# A helical minibinder against a response regulator's receiver domain

The target is the receiver component of a two-component response regulator from Pedobacter sp. BAL39.

Target sequence: MMEKVIQILLIEDDLINRFIFRKIAAQINIPTHIVECYNGQSAMDYLNSCKDVQEKIPDILFVDLNMPLMNGWEFIAELPKLGISKPILQYILTSSISPDDMDRYDSIIPKLEEYLVKPISKQKLASIIDLVNFSL

Starting binder, 85 residues: QNYFTSEDFDDALDVIADLLIRASKAAKKGEIELVIRVLKKAKEYIEIQIKKVKEAGNLGNKEYWIKVFEEYYEFAEEELKKAQQ

The predicted pose of the binder on its target:
């Protein structure tokens, strides 16, 4: 029996996409806690505020590329500077299919787990959550 | 009564999610009439699913599915109202 609540950080500015993500996650029988940030800067502020509290540091992070203030690429570049030692599985989850974004993703593997196009399927999200449970 | 399964309703949720994503993409492009049309289609499709849940002969979790579909319906209705203002 799994007793740990999987911590997920969703970085997404669009209300519809956040709603869909929450509903898909709620269909999965593994307990999750989802923190939603609306841009890269608020995500950086959140992570900085919780980096010393192990149970609040996300296990899984989903980041959209197209966001106001600090976009997804800027966030990815800034995240290592926080010095968080706990492993975070990092996924792009975006509507972008531009060649520039895909080429950039190819250049930074292995830092990111996968480039996902919205919406995430229930099956894909469940498999990602299972990876975290299996790794623990 | 008809036979509908939880898998049929899981599949229906995928369709609803795709419609809502299409509405989001249209909204970002400023295509408001398309947003309205897609959200209306989503509401109609959800109504059909609620009817199917109520008519399912051996579905043991009807209250769960009705609640899930009603949550999507209410969300689509709120977004439709915003698009029409």
């Amino acid at each position: 029996m799994m007793e740990k609540v999987i911590q997920i950080l969703l970085i997404e500015d669009d209300l519809i996409n956040r709603f869909i993500f929450r509903k898909i996650a709620a269909q999965i029988n593994i307990p999750t806690h989802i923190v939603e940030c609306y841009n890269g800067q608020s995500a950086m502020d959140y992570l900085n505020s919780c980096k010393d509290v192990q149970e609040k540091i996300p296990d899984i992070l989903f980041v959209d590329l197209n966001m106001p203030l600090m976009n997804g690429w800027e966030f990815i570049a800034e995240l290592p500077k926080l010095g968080i030692s706990k492993p975070i599985l990092q996924y792009i989850l975006t509507s972008s299919i531009s060649p520039d974004d895909m080429d950039r993703y190819d250049s930074i593997i292995p830092k990111l787990e996968e480039y996902l196009v919205k919406p995430i399927s229930k099956q894909k999200l469940a498999s990602i959550i299972d990876l975290v449970n299996f790794s623990l | 009564q008809n036979y509908f399964t939880s898998e049929d309703f899981d599949d229906a949720l995928d369709v609803i999610a795709d419609l809502l994503i299409r509405a989001s993409k249209a909204a970002k492009k400023g295509e408001i009439e398309l947003v309205i049309r897609v959200l209306k289609k989503a509401k109609e499709y959800i109504e059909i699913q609620i009817k199917k849940v109520k008519e399912a002969g051996n579905l043991g979790n009807k209250e769960y599915w009705i609640k899930v579909f009603e949550e999507y319906y209410e969300f689509a209705e709120e977004e439709l109202k915003k698009a029409q203002q």

The site centers on a target helix displaying L15, I16, N17, F19, I20, K23, I24 and Q27. Nearby lie the target's loop residues D14, S95 and K118 to S121, followed by K122 in another helix. The binder faces this surface with its helices 1 and 3.

Every structure and outcome here reflects a computer's prediction of the interface, not an experiment. Each mutant is built from and compared with the current lead, initially the starting binder.

## Around the target's I16

Binder F75, in helix 3, rests against the target's L15, I16 and F19. The mutation F75T is predicted to be very harmful, and the binder can no longer be placed reliably. Threonine is probably too short and polar to cover this hydrophobic patch.

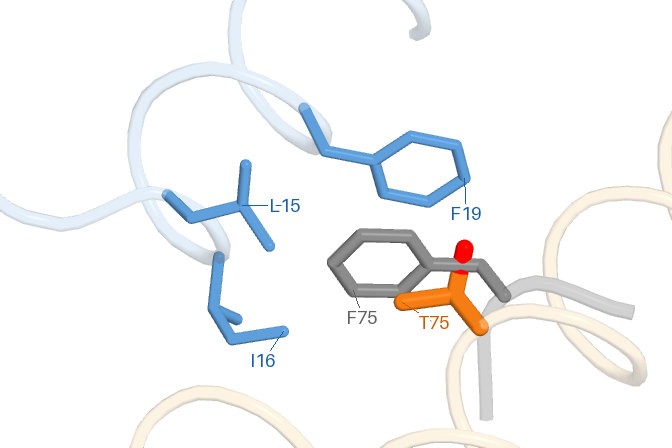
F75T beside target L15, I16 and F19, with the old side chain gray, the new one orange and target residues blue. Each close-up shows one of several predicted models, with close polar atoms joined by dashes; a bond that most other predictions lack is treated as absent in the text.

F75Y keeps the ring that meets those three residues and adds a hydroxyl. The predicted effect is strongly negative, again with no dependable binding geometry. The hydroxyl may be crowded, or buried without a hydrogen-bond partner.

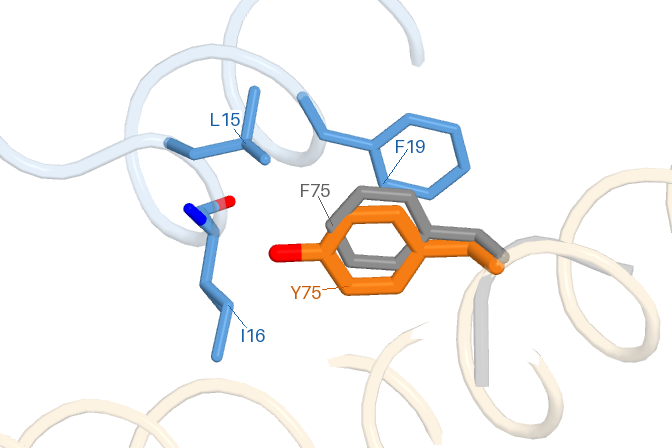
F75Y overlaid on the earlier design's pose, with target L15, I16 and F19.

In helix 1, binder A27 makes no consistent contact with the target. A27I is expected to enhance affinity greatly, and this mutant becomes the current lead. The isoleucine just grazes target I16. It may extend the hydrophobic surface or steady the binder's helices, but so light a contact does not explain the size of the gain.

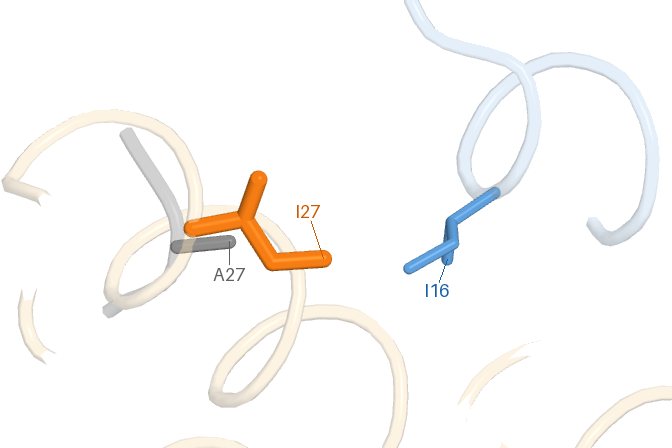
A27I next to target I16.

## Along the target helix from F19 to Q27

Binder L13, in helix 1, brushes target Q27. L13H is predicted to be very harmful. The histidine lies against target I24 and Q27 and hydrogen-bonds to Q27, but binder L20 loses target F19. New contacts at the edge may come at the price of a poorer fit in the center.

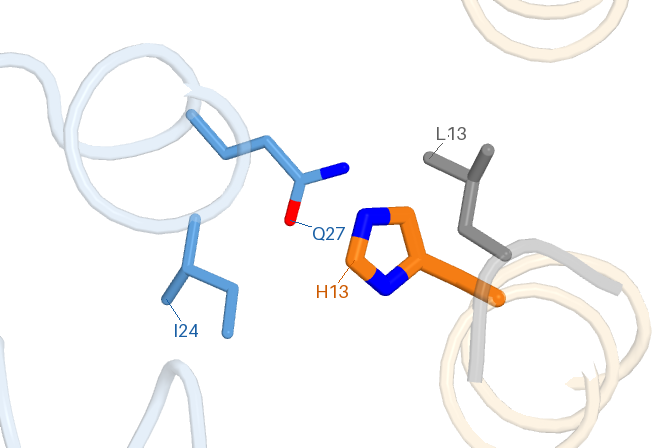
L13H with target I24 and Q27.

Binder L20 sits in the middle of helix 1, against target F19 and I20. L20A is expected to reduce affinity. Alanine reaches only I20, and the neighbors adjust: binder I21 trades target I20 for K118, while binder Y72 picks up I20. These shifts apparently cannot make up for the missing hydrophobic bulk.

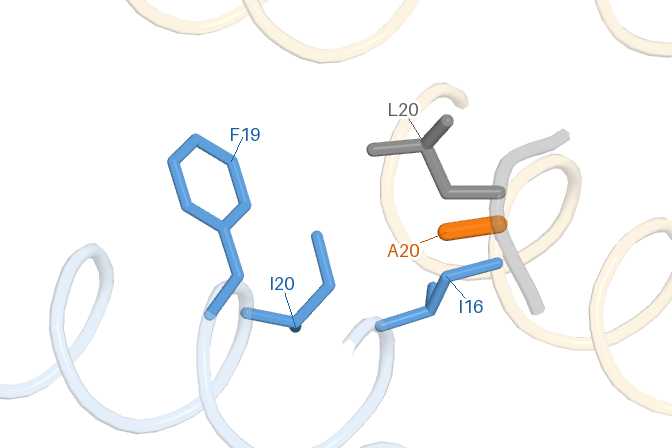
L20A with target I16, F19 and I20.

On helix 3, binder E71 lies along target K23 and forms a salt bridge with it. For E71Y, the predicted effect is strongly negative, and the complex has no well-defined arrangement. Tyrosine could lie against the lysine's carbon chain, but it lacks the negative charge that probably matters here.

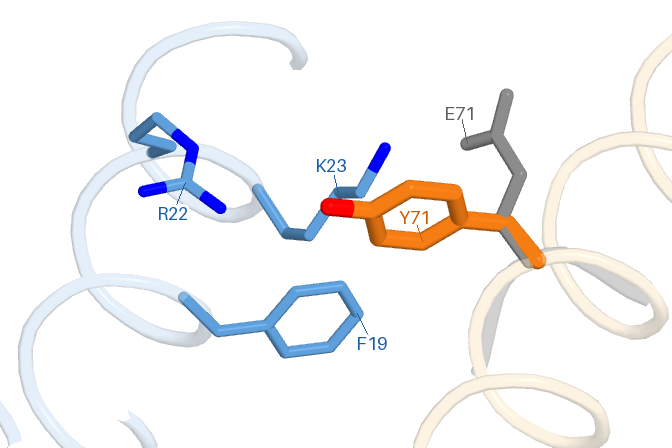
E71Y superimposed on the earlier design's pose, with target F19, R22 and K23.

L20N puts an amide where the binder's leucine meets target F19 and I20. It is predicted to be very harmful, leaving the binder's position uncertain. Asparagine is near leucine in size, so the likely problem is burying a polar group against nonpolar side chains.

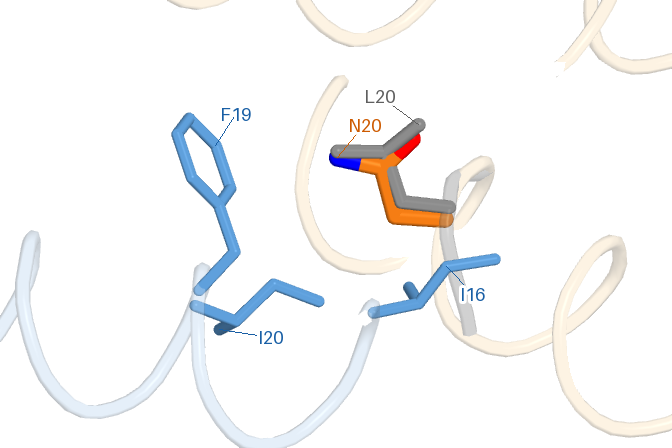
L20N overlaid on the earlier design's pose, with target I16, F19 and I20.

Binder A17, a turn away in helix 1, lightly contacts target I20. A17S is predicted to be harmless but brings no gain, so the current lead stays. Serine keeps the same light contact, suggesting room for a small side chain of either kind.

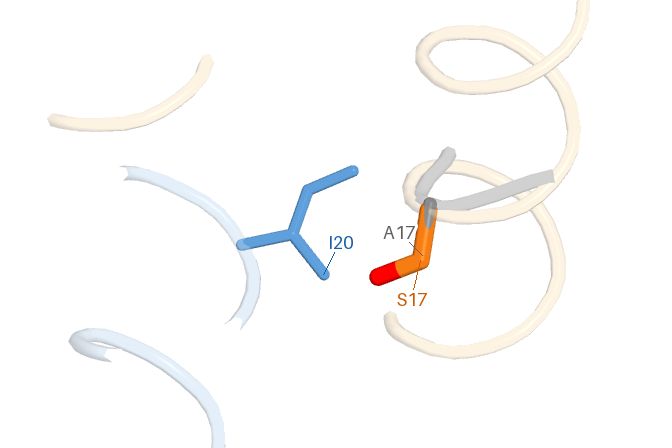
A17S beside target I20.

## Facing I16, F19 and K23

I27V removes one carbon from the binder isoleucine that grazes target I16. The predicted effect is negative. Valine makes no lasting target contact, and binder E79 also loses I16. Since both alanine and valine fall short of isoleucine, reach seems to count here.

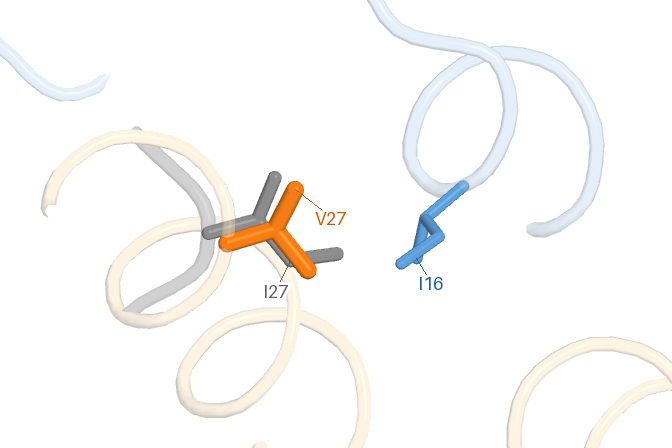
I27V near target I16.

L20W offers a large double ring in place of the binder leucine against target F19 and I20. The mutation is expected to reduce affinity sharply, and no trustworthy placement emerges. Tryptophan is largely hydrophobic but probably too big for this space.

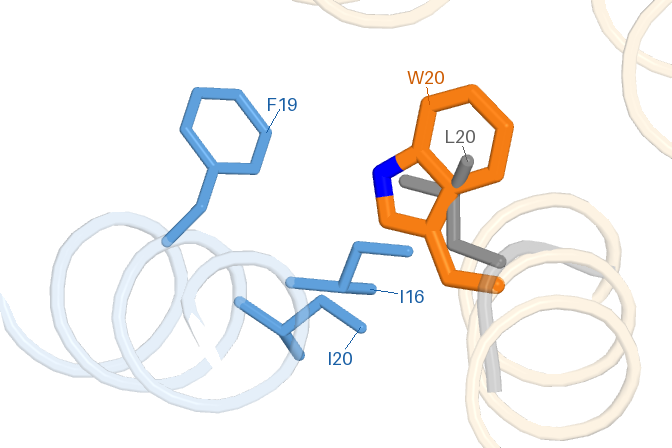
L20W superimposed on the earlier design's pose, with target I16, F19 and I20.

E71N replaces the binder's salt-bridge partner for target K23 with a shorter, neutral side chain. This is predicted to be very harmful, and the docking becomes uncertain. An aromatic ring and a small amide both fare badly, which points to glutamate's charge, perhaps together with its length.

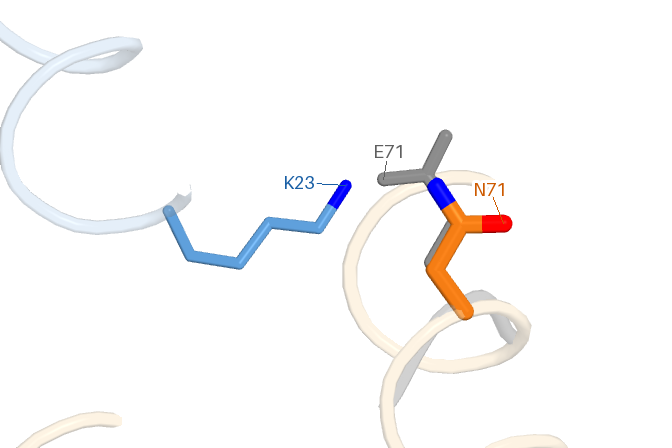
E71N beside target K23.

## The target's loops and the adjoining helix

The binder's own D14, in helix 1, has no regular partner on the target. D14Q is predicted to be helpful and joins A27I in the current lead. Glutamine settles against target S121, probably because it is longer and, being neutral, easier to strip of water.

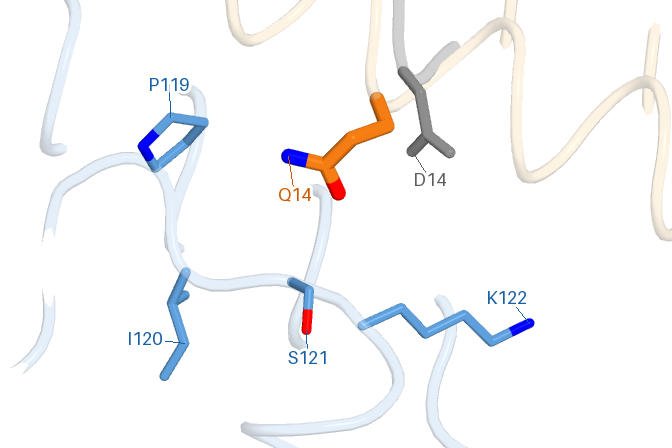
Binder D14Q with target P119, I120, S121 and K122.

In the current lead, binder S24 of helix 1 hydrogen-bonds to target D14 and N17 and touches I16. For S24Y, the predicted effect is strongly negative, with no reliable bound arrangement. Tyrosine's hydroxyl sits at the far end of a bulky ring and probably cannot reproduce serine's close-range bonds.

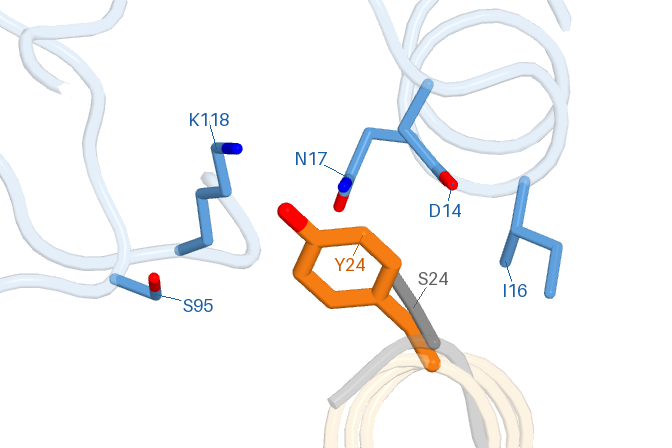
S24Y with target D14, I16, N17, S95 and K118.

F75L swaps the binder's ring against target L15, I16 and F19 for a branched hydrocarbon. It is predicted to be harmless, though no better, and is not carried forward. Leucine gives up L15 but keeps I16 and F19, and binder A17 sits more firmly on target I20. Taken with threonine and tyrosine, this suggests that the position needs a sizable, wholly nonpolar side chain, which need not be aromatic.

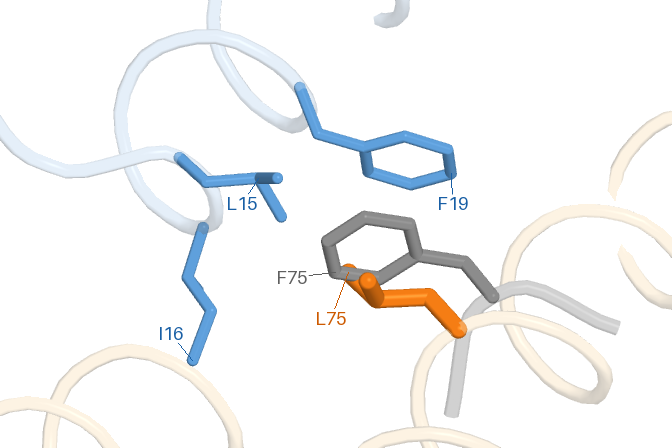
F75L with target L15, I16 and F19.

S24W places an indole where the binder's serine bonds to target D14 and N17 beside I16. It is expected to reduce affinity greatly. Tryptophan touches target D14, I16, N17 and S95 and still hydrogen-bonds to D14, but the N17 bond is gone. Binder K28 also leaves target D14 and the like-charged K118. The broader contact probably does not compensate for disturbing a snug polar site.

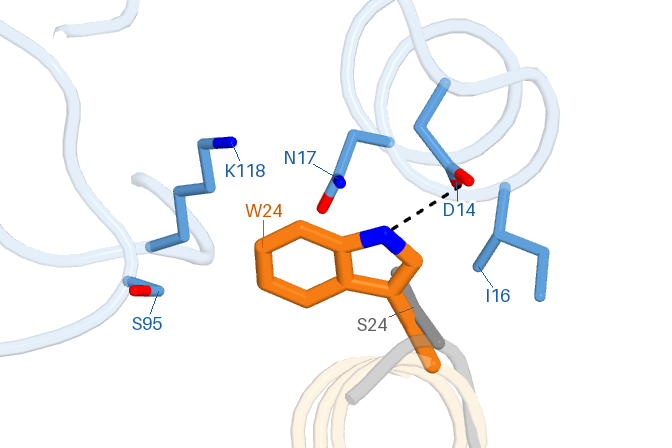
S24W among target D14, I16, N17, S95 and K118.

S24T adds just a methyl group to the binder serine linking target D14 and N17. The predicted effect is strongly negative. Threonine touches target D14 and I16 and keeps the D14 hydrogen bond, but the N17 bond is lost, as is binder K28's contact with D14. All three replacements are larger than serine, suggesting little spare room for making both bonds.

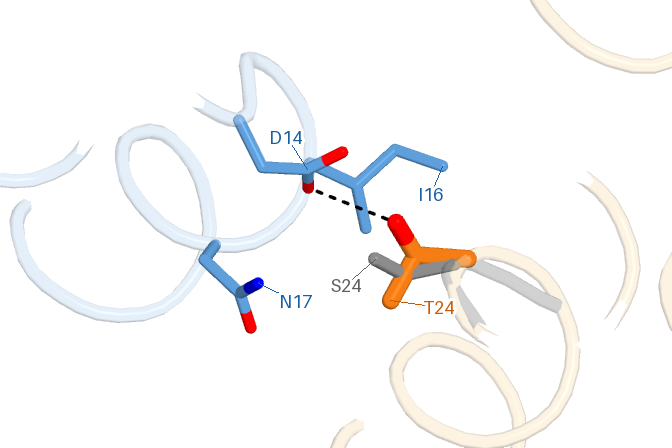
S24T with target D14, I16 and N17.

L20F puts a single aromatic ring at the binder position facing target F19 and I20. Expected affinity is essentially unchanged, and the current lead keeps its leucine. Phenylalanine holds both contacts and adds target I16, while closer contact with target I20 passes from binder I21 to A17. The position seems to accept nonpolar side chains from leucine to phenylalanine in size.

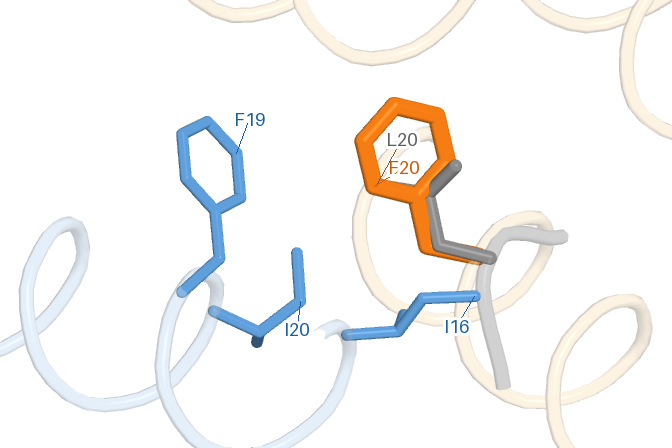
L20F with target I16, F19 and I20.

Binder I21, in helix 1, lies against target I20, K118 and P119. I21H is expected to enhance affinity, and the mutant becomes the current lead. Histidine gives up I20, retains K118 and P119, and hydrogen-bonds to target N17 and S95. Its ring probably suits this mixed surface by offering both a flat face and polar nitrogens.

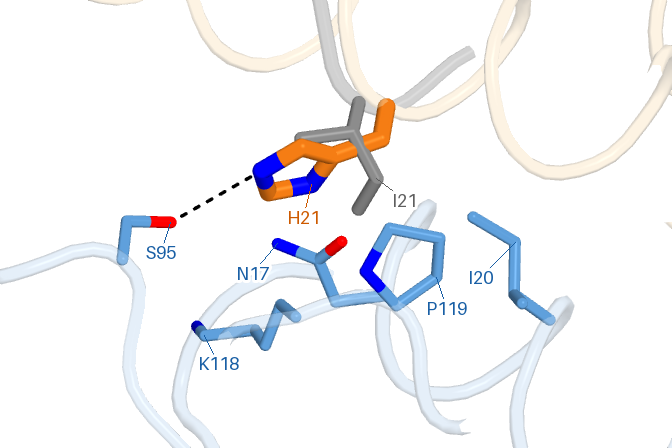
I21H with target N17, I20, S95, K118 and P119.

At the rim, binder Y64 in helix 3 makes only glancing contact with target Q27. For Y64W, the predicted effect is neutral, and the mutation is not kept. Tryptophan has no persistent target contact, so this position probably contributes little to the interface.

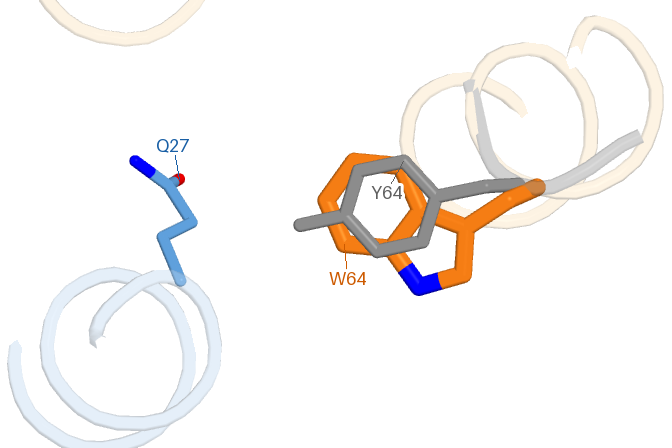
Y64W near target Q27.

## The whole interface

The best design carries A27I, D14Q and I21H. Its modelled interface is confident, and it is predicted to be far better than the starting binder.

Final sequence: QNYFTSEDFDDALQVIADLLHRASKAIKKGEIELVIRVLKKAKEYIEIQIKKVKEAGNLGNKEYWIKVFEEYYEFAEEELKKAQQ

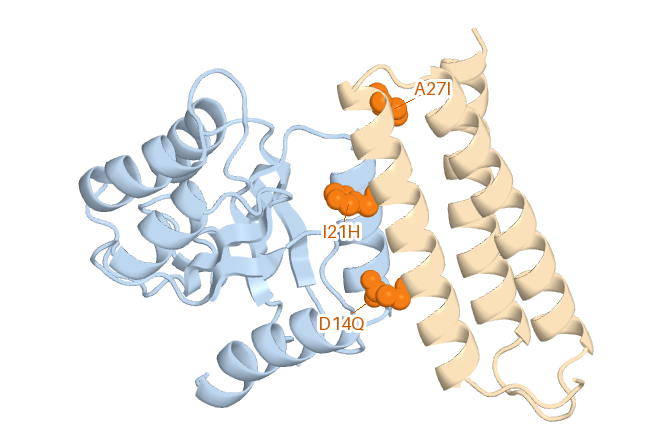
The final complex, with the target pale blue, the binder pale orange and the side chains that differ from the start as orange spheres.

The predictions favor a well-fitted hydrophobic center over the target's L15, I16, F19 and I20, supplied by leucine or phenylalanine at binder positions 20 and 75. Isoleucine is preferred to smaller residues at binder position 27, although its direct contact is marginal.

Around that center, they favor specific polar partners: binder S24 for target D14 and N17, H21 for N17 and S95, Q14 against S121, and E71 for K23. Binder D10 also forms a salt bridge with target K122, and binder Y72 contacts target F19 and K23, but neither position is tested. Binder positions 17 and 64 tolerate the conservative changes tried.

The predictions argue against small or polar side chains at binder positions 20 and 75, tryptophan at 20, histidine at 13, enlarging S24 and removing the charge of E71. As L13H and S24W illustrate, extra contacts can accompany a much poorer prediction when existing ones are lost.